# Minibinder variants against ribosomal protein bL25

A histidine flanked by lysine and arginine side chains lay on a helix at the centre of the site studied here, on the large ribosomal subunit protein bL25 from Bacillota. The target sequence was: MADAKLKAEVRQEIGKNHVKHLRDNNFIPAVIYGRSEETKNIKVEERDFHKMLRTHGSSALIDLEIAGETVPVIIKEMQNDPVKGNLIHVDFQKLRMDELVKMTLPITIVGREKVDTPSTILVQQLDEIEIECLPKDIPQSVVADVSNIDLNTPFFVEDLEIYKNEDITIFRDPKDAIAILTEPTRQQESEEDTEETPEVEVIGEKEDTEE

The starting design, a minibinder of 94 residues, was: GYNEKVYFFDIPVKGQEKPVEVFITIYHDDETGLSILGVFVFDAPEENREILEEVYEEVLKDFGVEPKDVTKLSLEQAERLAEELKRRFKEALN

The two are predicted to dock like this:
């Protein structure tokens, strides 16, 4: 049972003008597709979709409620208007709980502040990873904890916690580097001259409700 | 791939039971290095919506950003815009 829930409605509105009308009425047009199943045209309320993304992220397993049925899905693709920036379409992939699913998950670096010094700089080489597993085995996150990374010794794919999970297939060489700690003197540009704080990965998700 | 950040906040409005809900989203594409800023407002009376639209335009102008360029921001620009919009929207309706 997924923590993320989202209501959706089957839609008959097809074509450019009808889809624009959905967006003007605070709906996002979407599709659900599966391996061997007919594509369904649906719509989701824009407000509900953004609330779901805020709480659970775009990689979450979602229980999509359609016509009295609950369908487990993941977000496969999101499309934004290149002019206005609003979401104009979402692709959901229907999951069967007994079938493997391929997905691409972002890699989150933690512990960067413990190793980022005037003498060293952390460089992220890989920011996402493709995996295959059963829906029940989908990890909530892929975290590279670099708190103990050594100079010139990369954090490898095999160092991920999910690598130890035999139920997850990772489509990357175990010896591929995710992150490398290196010396800034090689670059001739010290990071302290930049005066910028490293971005904290959770800022946008936590600033918004407490007044 | 895309990375997303979502700013969510409510703005109470005098005489209205439901607050104005605001979402400010940033979708960043690591391949292009460009970010897309989106602003979504719900449950706003027409007068308040107009105020927020004016603030939006003022903040963009203050940052030297044309409305058509909100899909072509650096991540830093998008984040600064989102934080300033949050501040200014709250001030404008309180």
């Amino acid at each position: 049972m997924a923590d993320a829930k989202l209501k959706a409605e089957v839609r008959q509105e097809i074509g450019k003008n009808h889809v624009k009308h959905l967006r003007d009425n605070n709906f996002i047009p979407a599709v659900i597709y599966g391996r061997s199943e007919e594509t369904k045209n649906i719509k989701v309320e824009e407000r509900d979709f953004h609330k779901m993304l805020r709480t659970h992220g775009s990689s979450a397993l979602i229980d999509l409620e359609i016509a009295g049925e609950t369908v487990p899905v993941i977000i496969k693709e999101m499309q934004n208007d290149p002019v206005k920036g609003n979401l104009i379409h979402v692709d959901f992939q229907k999951l069967r709980m007994d079938e493997l699913v391929k997905m691409t998950l972002p890699i989150t670096i933690v512990g960067r502040e413990k190793v980022d010094t005037p003498s060293t700089i952390l460089v992220q080489q890989l920011d996402e990873i493709e995996i295959e597993c059963l829906p029940k085995d989908i990890p909530q996150s892929v975290v590279a904890d670099v708190s103990n990374i050594d100079l010139n010794t990369p954090f490898f794919v095999e160092d991920l916690e999910i690598y130890k999970n035999e139920d997850i297939t990772i489509f990357r060489d175990p010896k591929d580097a995710i992150a490398i700690l290196t010396e800034p003197t090689r670059q001739q540009e010290s990071e302290e001259d930049t005066e910028e704080t490293p971005e904290v990965e959770v800022i946008g998700e936590k600033e918004d409700t407490e007044e | 791939g895309y990375n997303e950040k979502v700013y969510f906040f409510d703005i109470p409005v005098k005489g209205q039971e439901k607050p104005v809900e605001v979402f400010i989203t940033i979708y960043h594409d690591d391949e292009t290095g460009l970010s897309i800023l989106g602003v979504f407002v719900f449950d706003a009376p027409e007068e308040n919506r107009e105020i927020l639209e004016e603030v939006y335009e003022e903040v963009l102008k203050d940052f030297g950003v044309e409305p058509k360029d909100v899909t072509k921001l650096s991540l830093e620009q998008a984040e600064r815009l989102a934080e300033e919009l949050k501040r200014r929207f709250k001030e404008a309706l309180n």

All structures and outcomes below were computed rather than measured, and real binding may differ. Each trial altered the template, meaning the best design up to that point, and was compared with it. Target residues are identified as such, and all other residues belong to the binder.

## Trial 1: Y27L/D43N

Y27L/D43N was predicted to be damaging, so the starting design remained the template. Tyr27, on the second strand, had lightly brushed target His50, Leu53, Met78, Asn80 and Leu87, while loop residue Asp43 had formed a salt bridge with target Arg47. The variant could not be placed reliably on the target. Losing the ring, the charge or both may have been responsible.

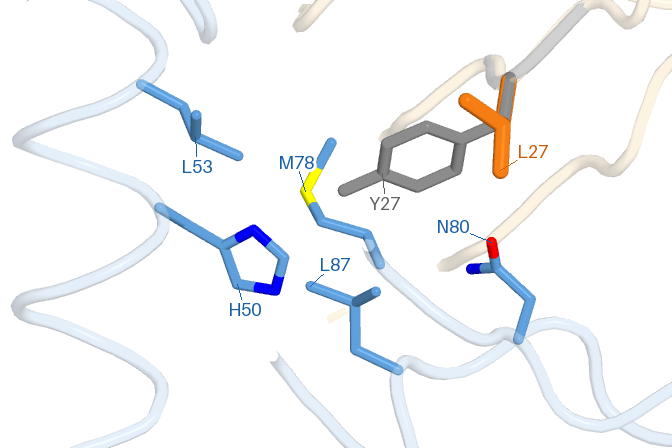
Y27L laid onto the earlier pose, with the old side chain in gray, the new one in orange and target His50, Leu53, Met78, Asn80 and Leu87 in blue. Dashes in these pictures mark polar contacts in a single prediction; the text goes by what most predictions agree on, which may be fewer bonds.

## Trial 2: V6N/F42W

The pair V6N/F42W was predicted to be damaging and was dropped. Val6, on the first strand, had rested against target Arg54, and Phe42, on the third, against target Asn26, Glu46 and Arg47. No dependable pose emerged for the variant. Asparagine is more polar than valine and less suited to a strand, and tryptophan may have been too bulky, but neither explanation was tested alone.

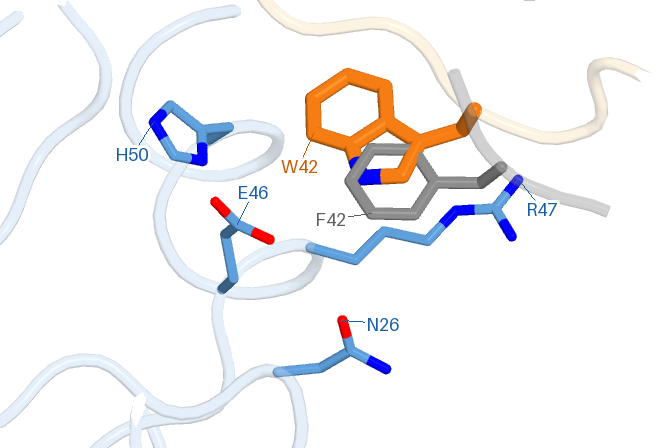
F42W beside target Asn26, Glu46, Arg47 and His50.

## Trial 3: E4V/F8E

E4V/F8E was predicted to be advantageous, and both first-strand changes entered the template. Glu4 had hydrogen bonded to the backbone and side chain of target Ser58, whereas Val4 simply lay against that residue. Glu8 kept the contact that Phe8 had made with target Arg54 and brought a complementary charge near it.

The binder also shifted, so that Val6 reached target Leu53 and Thr25 formed a hydrogen bond with target His50. The benefit may have come from this new seating as much as from either side chain.

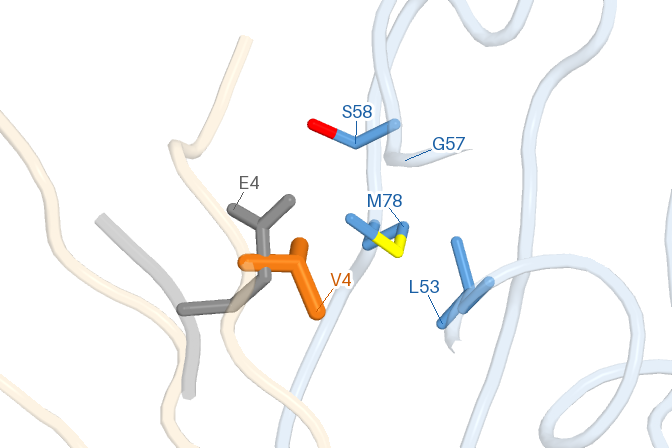
E4V with target Leu53, Gly57, Ser58 and Met78.

## Trial 4: Y2L/E8Q

Y2L/E8Q was predicted to be tolerated, with no clear gain, and the template stood. Like Tyr2, Leu2 touched target Met78 and made a backbone hydrogen bond to target Ser58, a bond that needs no particular side chain. Gln8 stayed against target Arg54. Elsewhere, Glu21 lost its salt bridge with target Lys51 at no evident net cost.

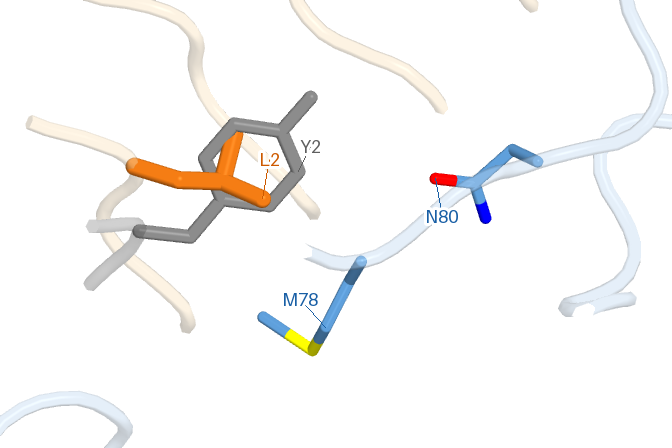
Y2L near target Met78 and Asn80.

## Trial 5: F23M/T71I

Combining F23M with T71I was predicted to be severely damaging, and neither was kept. On the second strand, Phe23 had covered target Arg47, His50 and Lys51. Loop residue Thr71 had touched target Pro82 and hydrogen bonded to its backbone. The variant's placement was uncertain, but methionine lacks a flat ring and isoleucine lacks a hydroxyl, so two separate anchors may have weakened together.

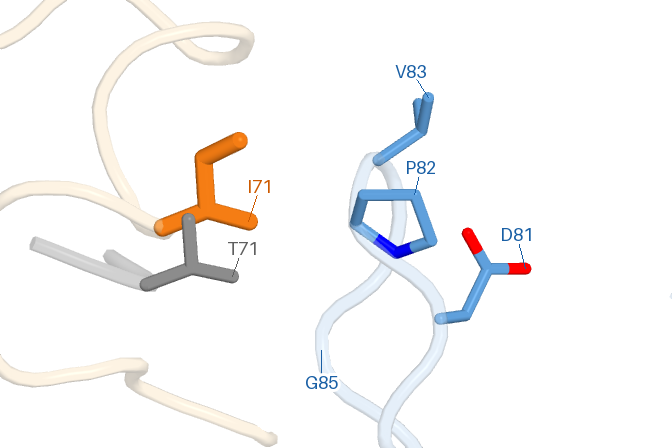
T71I beside target Asp81, Pro82, Val83 and Gly85.

## Trial 6: D30P/E31R

The loop changes D30P/E31R were predicted to be advantageous and were carried forward. Asp30 had sat close to the like charges of target Asp127 and Glu128, and Glu31 had made no lasting contact. In the variant, Pro30 leaned on target Asp127, while Arg31 lay against target Glu128 and formed a salt bridge with it. Relief of repulsion and the new attraction could both have contributed.

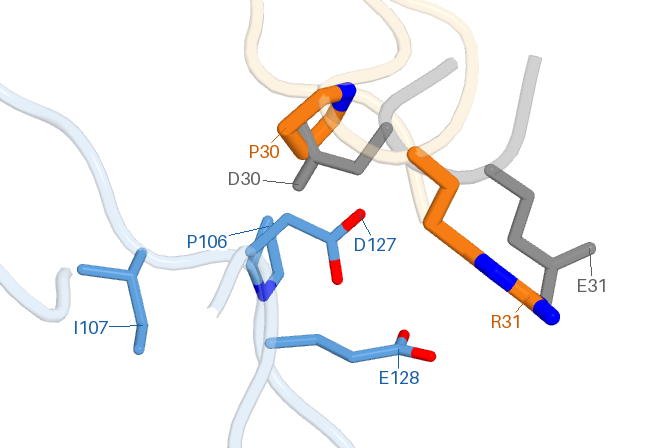
D30P/E31R with target Pro106, Ile107, Asp127 and Glu128.

## Trial 7: Y27L/T71L

Y27L/T71L was predicted to be strongly damaging and was discarded. Tyr27 had contacted target Met78 and Asn80, but Leu27 reached only the methionine. Leu71 touched target Asn80 and Pro82 without reproducing the hydrogen bond from Thr71 to the target backbone.

The pose moved, separating Thr25 from target His50 and Ile36 from target Gly85. This suggested that one or both of the original residues helped hold the sheet in position.

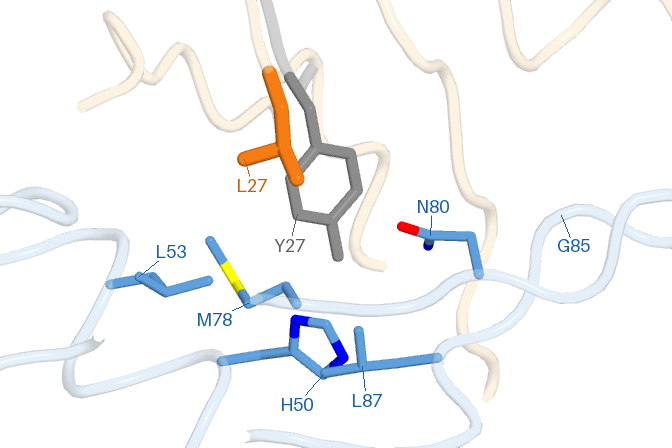
Y27L among target His50, Leu53, Met78, Asn80, Gly85 and Leu87.

## Trial 8: I36F/F40K

On the third strand, I36F/F40K was predicted to be advantageous and became the template. Phe40 had spanned target Glu46, His50 and Asn86, whereas Lys40 concentrated on target Glu46 and formed a salt bridge there. Phe36 retained the contact of Ile36 with target Asn80 but not with target Gly85.

Val39 gained a backbone hydrogen bond to target Asn86, although Thr25 fitted less closely against target His50. The new polar bonds plausibly outweighed the lost packing.

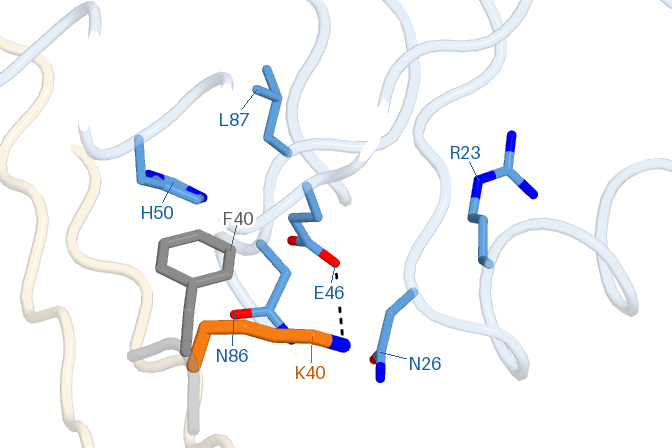
F40K with target Arg23, Asn26, Glu46, His50, Asn86 and Leu87.

## Trial 9: G1I/F36I

G1I/F36I was predicted to be advantageous, and both changes were retained. Gly1 had only grazed target Thr104 and Pro106, while Ile1 supplied a side chain that settled on the threonine. Returning position 36 to isoleucine restored contact with target Gly85 alongside target Asn80. Thr25 again fitted against target His50, and Val70 lost its contact with target Lys84.

The template thus kept Lys40 without Phe36, which suggested that the phenylalanine had not been needed for the previous gain.

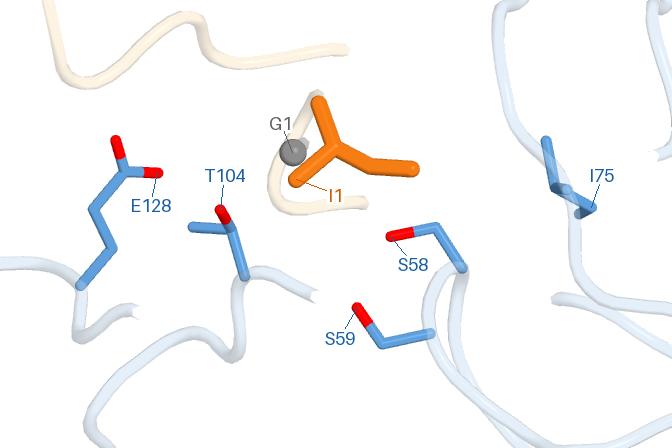
G1I near target Ser58, Ser59, Ile75, Thr104 and Glu128.

## Trial 10: I36F/F42Y

Together, I36F/F42Y were predicted to be damaging, leaving the template unchanged. Phe36 again touched target Asn80 but missed target Gly85. Tyr42 preserved the contacts of Phe42 and added a hydrogen bond to target Glu46, and Lys40 reached target Asn86.

However, Ile1 left target Thr104, and target His50 switched its hydrogen bond from Thr25 to Tyr27. The added contacts apparently did not make up for this rearrangement.

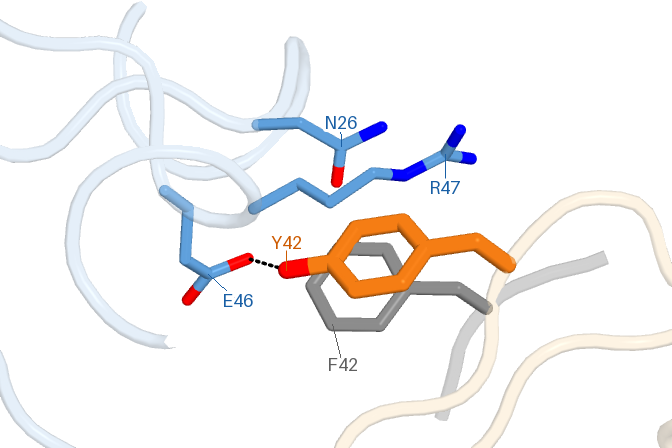
F42Y beside target Asn26, Glu46 and Arg47.

## Trial 11: E8Y/Y27N

E8Y/Y27N was predicted to be highly damaging and was set aside. By this stage Glu8 formed a salt bridge with target Arg54, and Tyr8 kept the contact without the charge pairing. Tyr27 had lain across target Met78, Asn80 and Leu87, whereas the shorter Asn27 scarcely reached the first two.

Val4 also lost target Gly57, and Thr25 lost its hold on target His50. A small polar residue probably filled the largely nonpolar patch poorly, though the missing salt bridge may have mattered too.

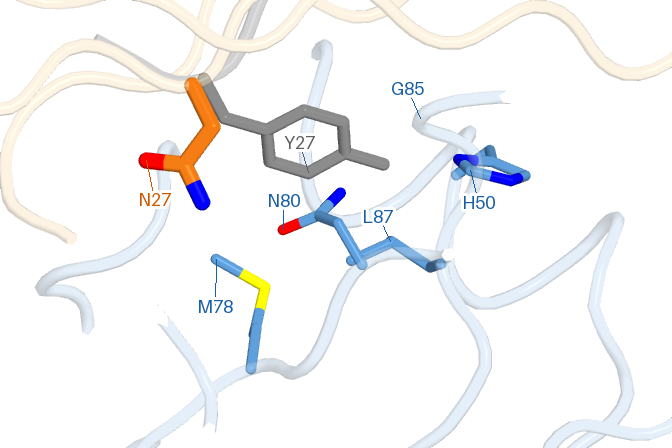
Y27N with target His50, Met78, Asn80, Gly85 and Leu87.

## Trial 12: Y27M/I36W

For Y27M/I36W, the predicted effect was severely damaging, and the template was kept. Met27 held on to target Met78 and Leu87 but lost the tyrosine's contact with target Asn80. Trp36 touched and hydrogen bonded to that asparagine while giving up target Gly85. These modest differences did not readily explain so large a penalty.

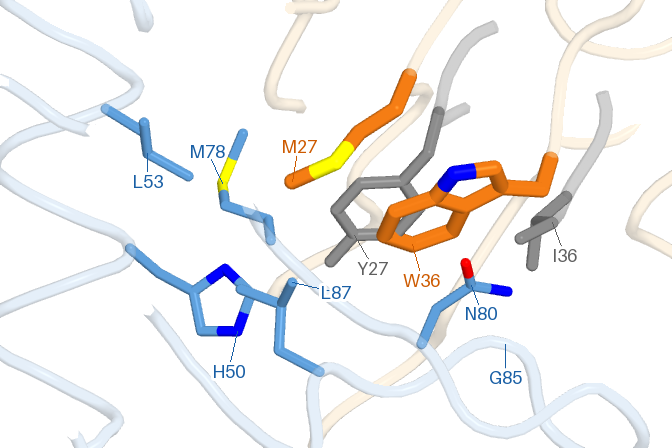
Y27M/I36W among target His50, Leu53, Met78, Asn80, Gly85 and Leu87.

## Trial 13: E66S/P67V

E66S/P67V was predicted to be tolerated but neutral, and was not adopted. Neither Glu66 nor Ser66 made a persistent contact, and Val67 only skimmed target Val83, as Pro67 had, consistent with a loop at the margin of the interface. Ile1 lost target Thr104 and Thr71 lost its hydrogen bond to target Pro82, so neither interaction appeared indispensable.

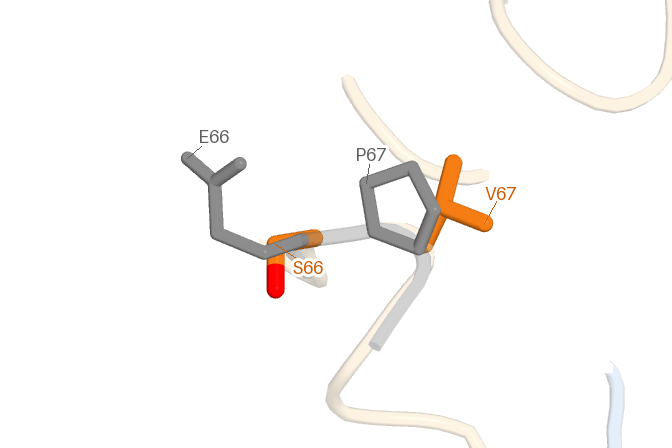
E66S/P67V, with no target residue near enough to be drawn.

## Trial 14: P30K/F42Y

P30K/F42Y was predicted to be damaging and went no further. Lys30 rested on target Asp127, which Pro30 by now hardly reached, but formed no salt bridge. Tyr42 kept the packing of Phe42 and again hydrogen bonded to target Glu46.

As in trial 10, target His50 exchanged Thr25 for Tyr27 as its hydrogen bond partner. The recurrence pointed toward the extra hydroxyl at position 42, although F42Y was never tried alone.

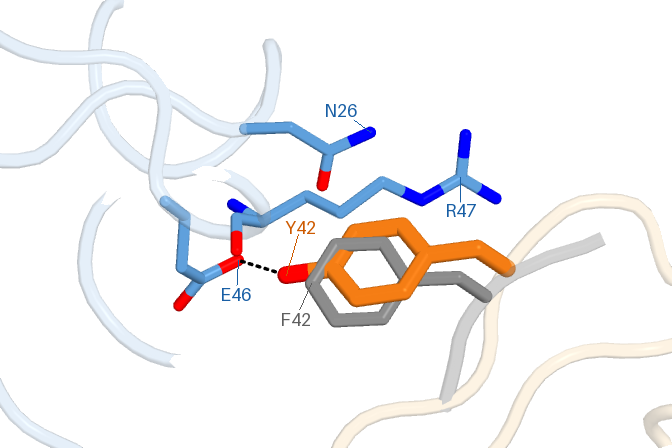
F42Y with target Asn26, Glu46 and Arg47 around it.

## Trial 15: E8Y/T25F

The combination E8Y/T25F was predicted to be strongly damaging and was rejected. Tyr8 touched target Lys51 and Arg54 but gave up the salt bridge of Glu8. Phe25 lay against target His50 without the hydrogen bond of Thr25, and Tyr27 bonded to the histidine instead.

Val4, Tyr27 and Phe42 lost contact with target Gly57, Asn80 and Glu46, respectively. Such scattered losses suggested that a bulky ring at the centre could have pushed the surfaces apart.

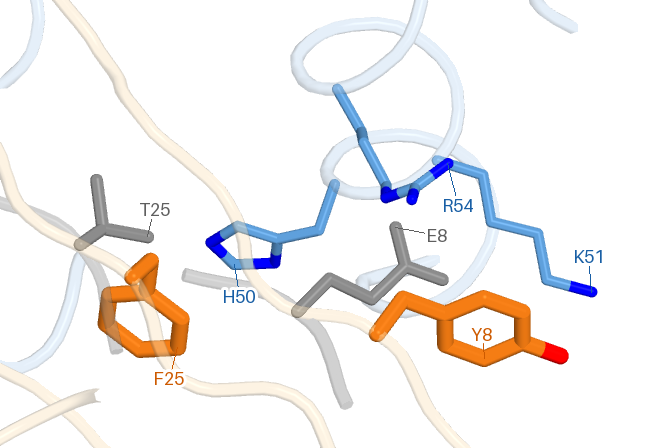
E8Y/T25F beside target His50, Lys51 and Arg54.

## Trial 16: Y2M/N3W

Y2M/N3W was predicted to be tolerated, making too little difference to replace the template. Met2 preserved the backbone hydrogen bond to target Ser58 and the contact with target Met78. Trp3 sat on target Pro106 as Asn3 had, while Ile1 slipped off target Thr104. As in trial 4, this end of the binder seemed to accept quite different side chains.

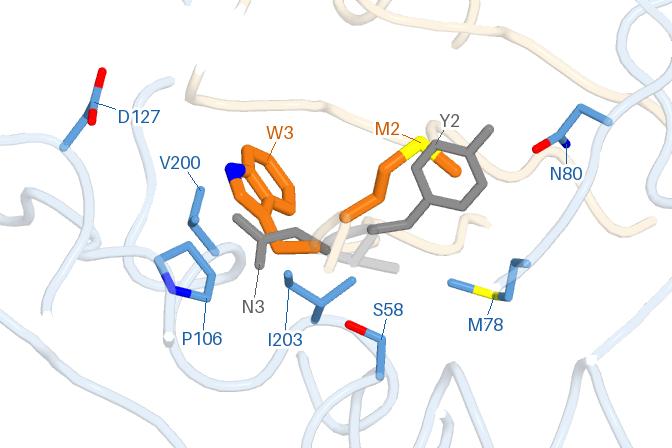
Y2M/N3W near target Ser58, Met78, Asn80, Pro106 and Asp127.

## Trial 17: P30I/V70H

P30I/V70H was predicted to be tolerated without benefit, and the template stayed as it was. Ile30 traded the proline's faint contact with target Asp127 for packing against target Pro106. Val70 had only brushed target Val83, Lys84 and Gly85, whereas His70 hydrogen bonded to their backbones and rested on the lysine. The contacts did not explain the lack of gain, although bonds to an exposed loop may merely replace bonds to water.

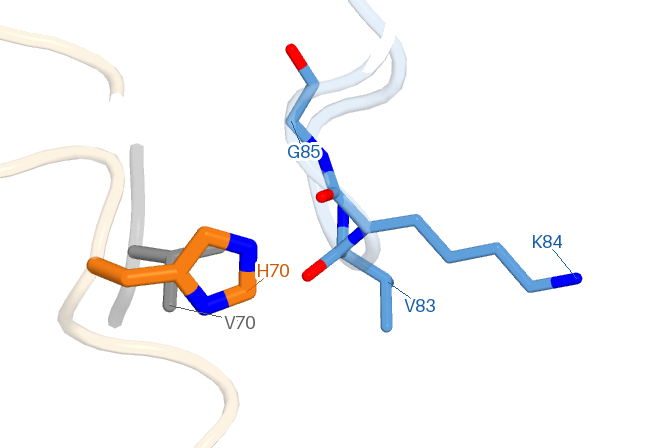
V70H beside target Val83, Lys84 and Gly85.

## The resulting design and the target's preferences

The best design was the template established in trial 9: IYNVKVYEFDIPVKGQEKPVEVFITIYHDPRTGLSILGVKVFDAPEENREILEEVYEEVLKDFGVEPKDVTKLSLEQAERLAEELKRRFKEALN

It differed from the start by G1I/E4V/F8E/D30P/E31R/F40K, was predicted to be far better, and had a confidently modelled interface.

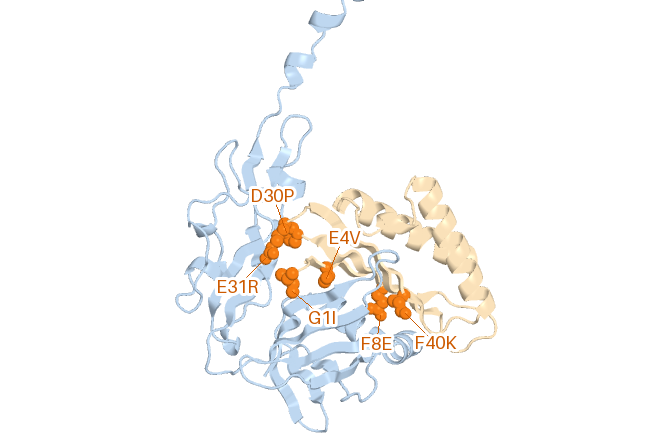
The whole final complex, with the target in pale blue, the binder in pale orange and the side chains that differ from the start as orange spheres.

The predictions favored a sheet centred on target His50, with a small hydrogen-bonding residue, Thr25, between the aromatic Phe23 and Tyr27. Compact branched side chains suited the surrounding positions: Val4 and Val6 against target Leu53, and Ile36 against target Asn80 and Gly85. Phe42 covered target Asn26, Glu46 and Arg47, and Thr71 met target Pro82.

They also favored charges matched to each part of the site. Glu8, Glu21 and Asp43 faced target Arg54, Lys51 and Arg47, while Lys40 paired with target Glu46. A loop without acids at positions 30 and 31 was preferred near target Asp127 and Glu128, although the Arg31 salt bridge was not among the final contacts. Positions 2, 3, 66, 67 and 70 appeared permissive.

Because changes always came in pairs, preferences at single positions remained inferences. With that caution, the predictions argued against replacing Tyr27 with leucine, asparagine or methionine, enlarging Thr25 or Phe42, removing the ring of Phe23, or making position 71 hydrophobic. They also leaned against aromatic side chains at positions 8 and 36, and against new hydrogen bonds gained at the expense of the one between Thr25 and target His50.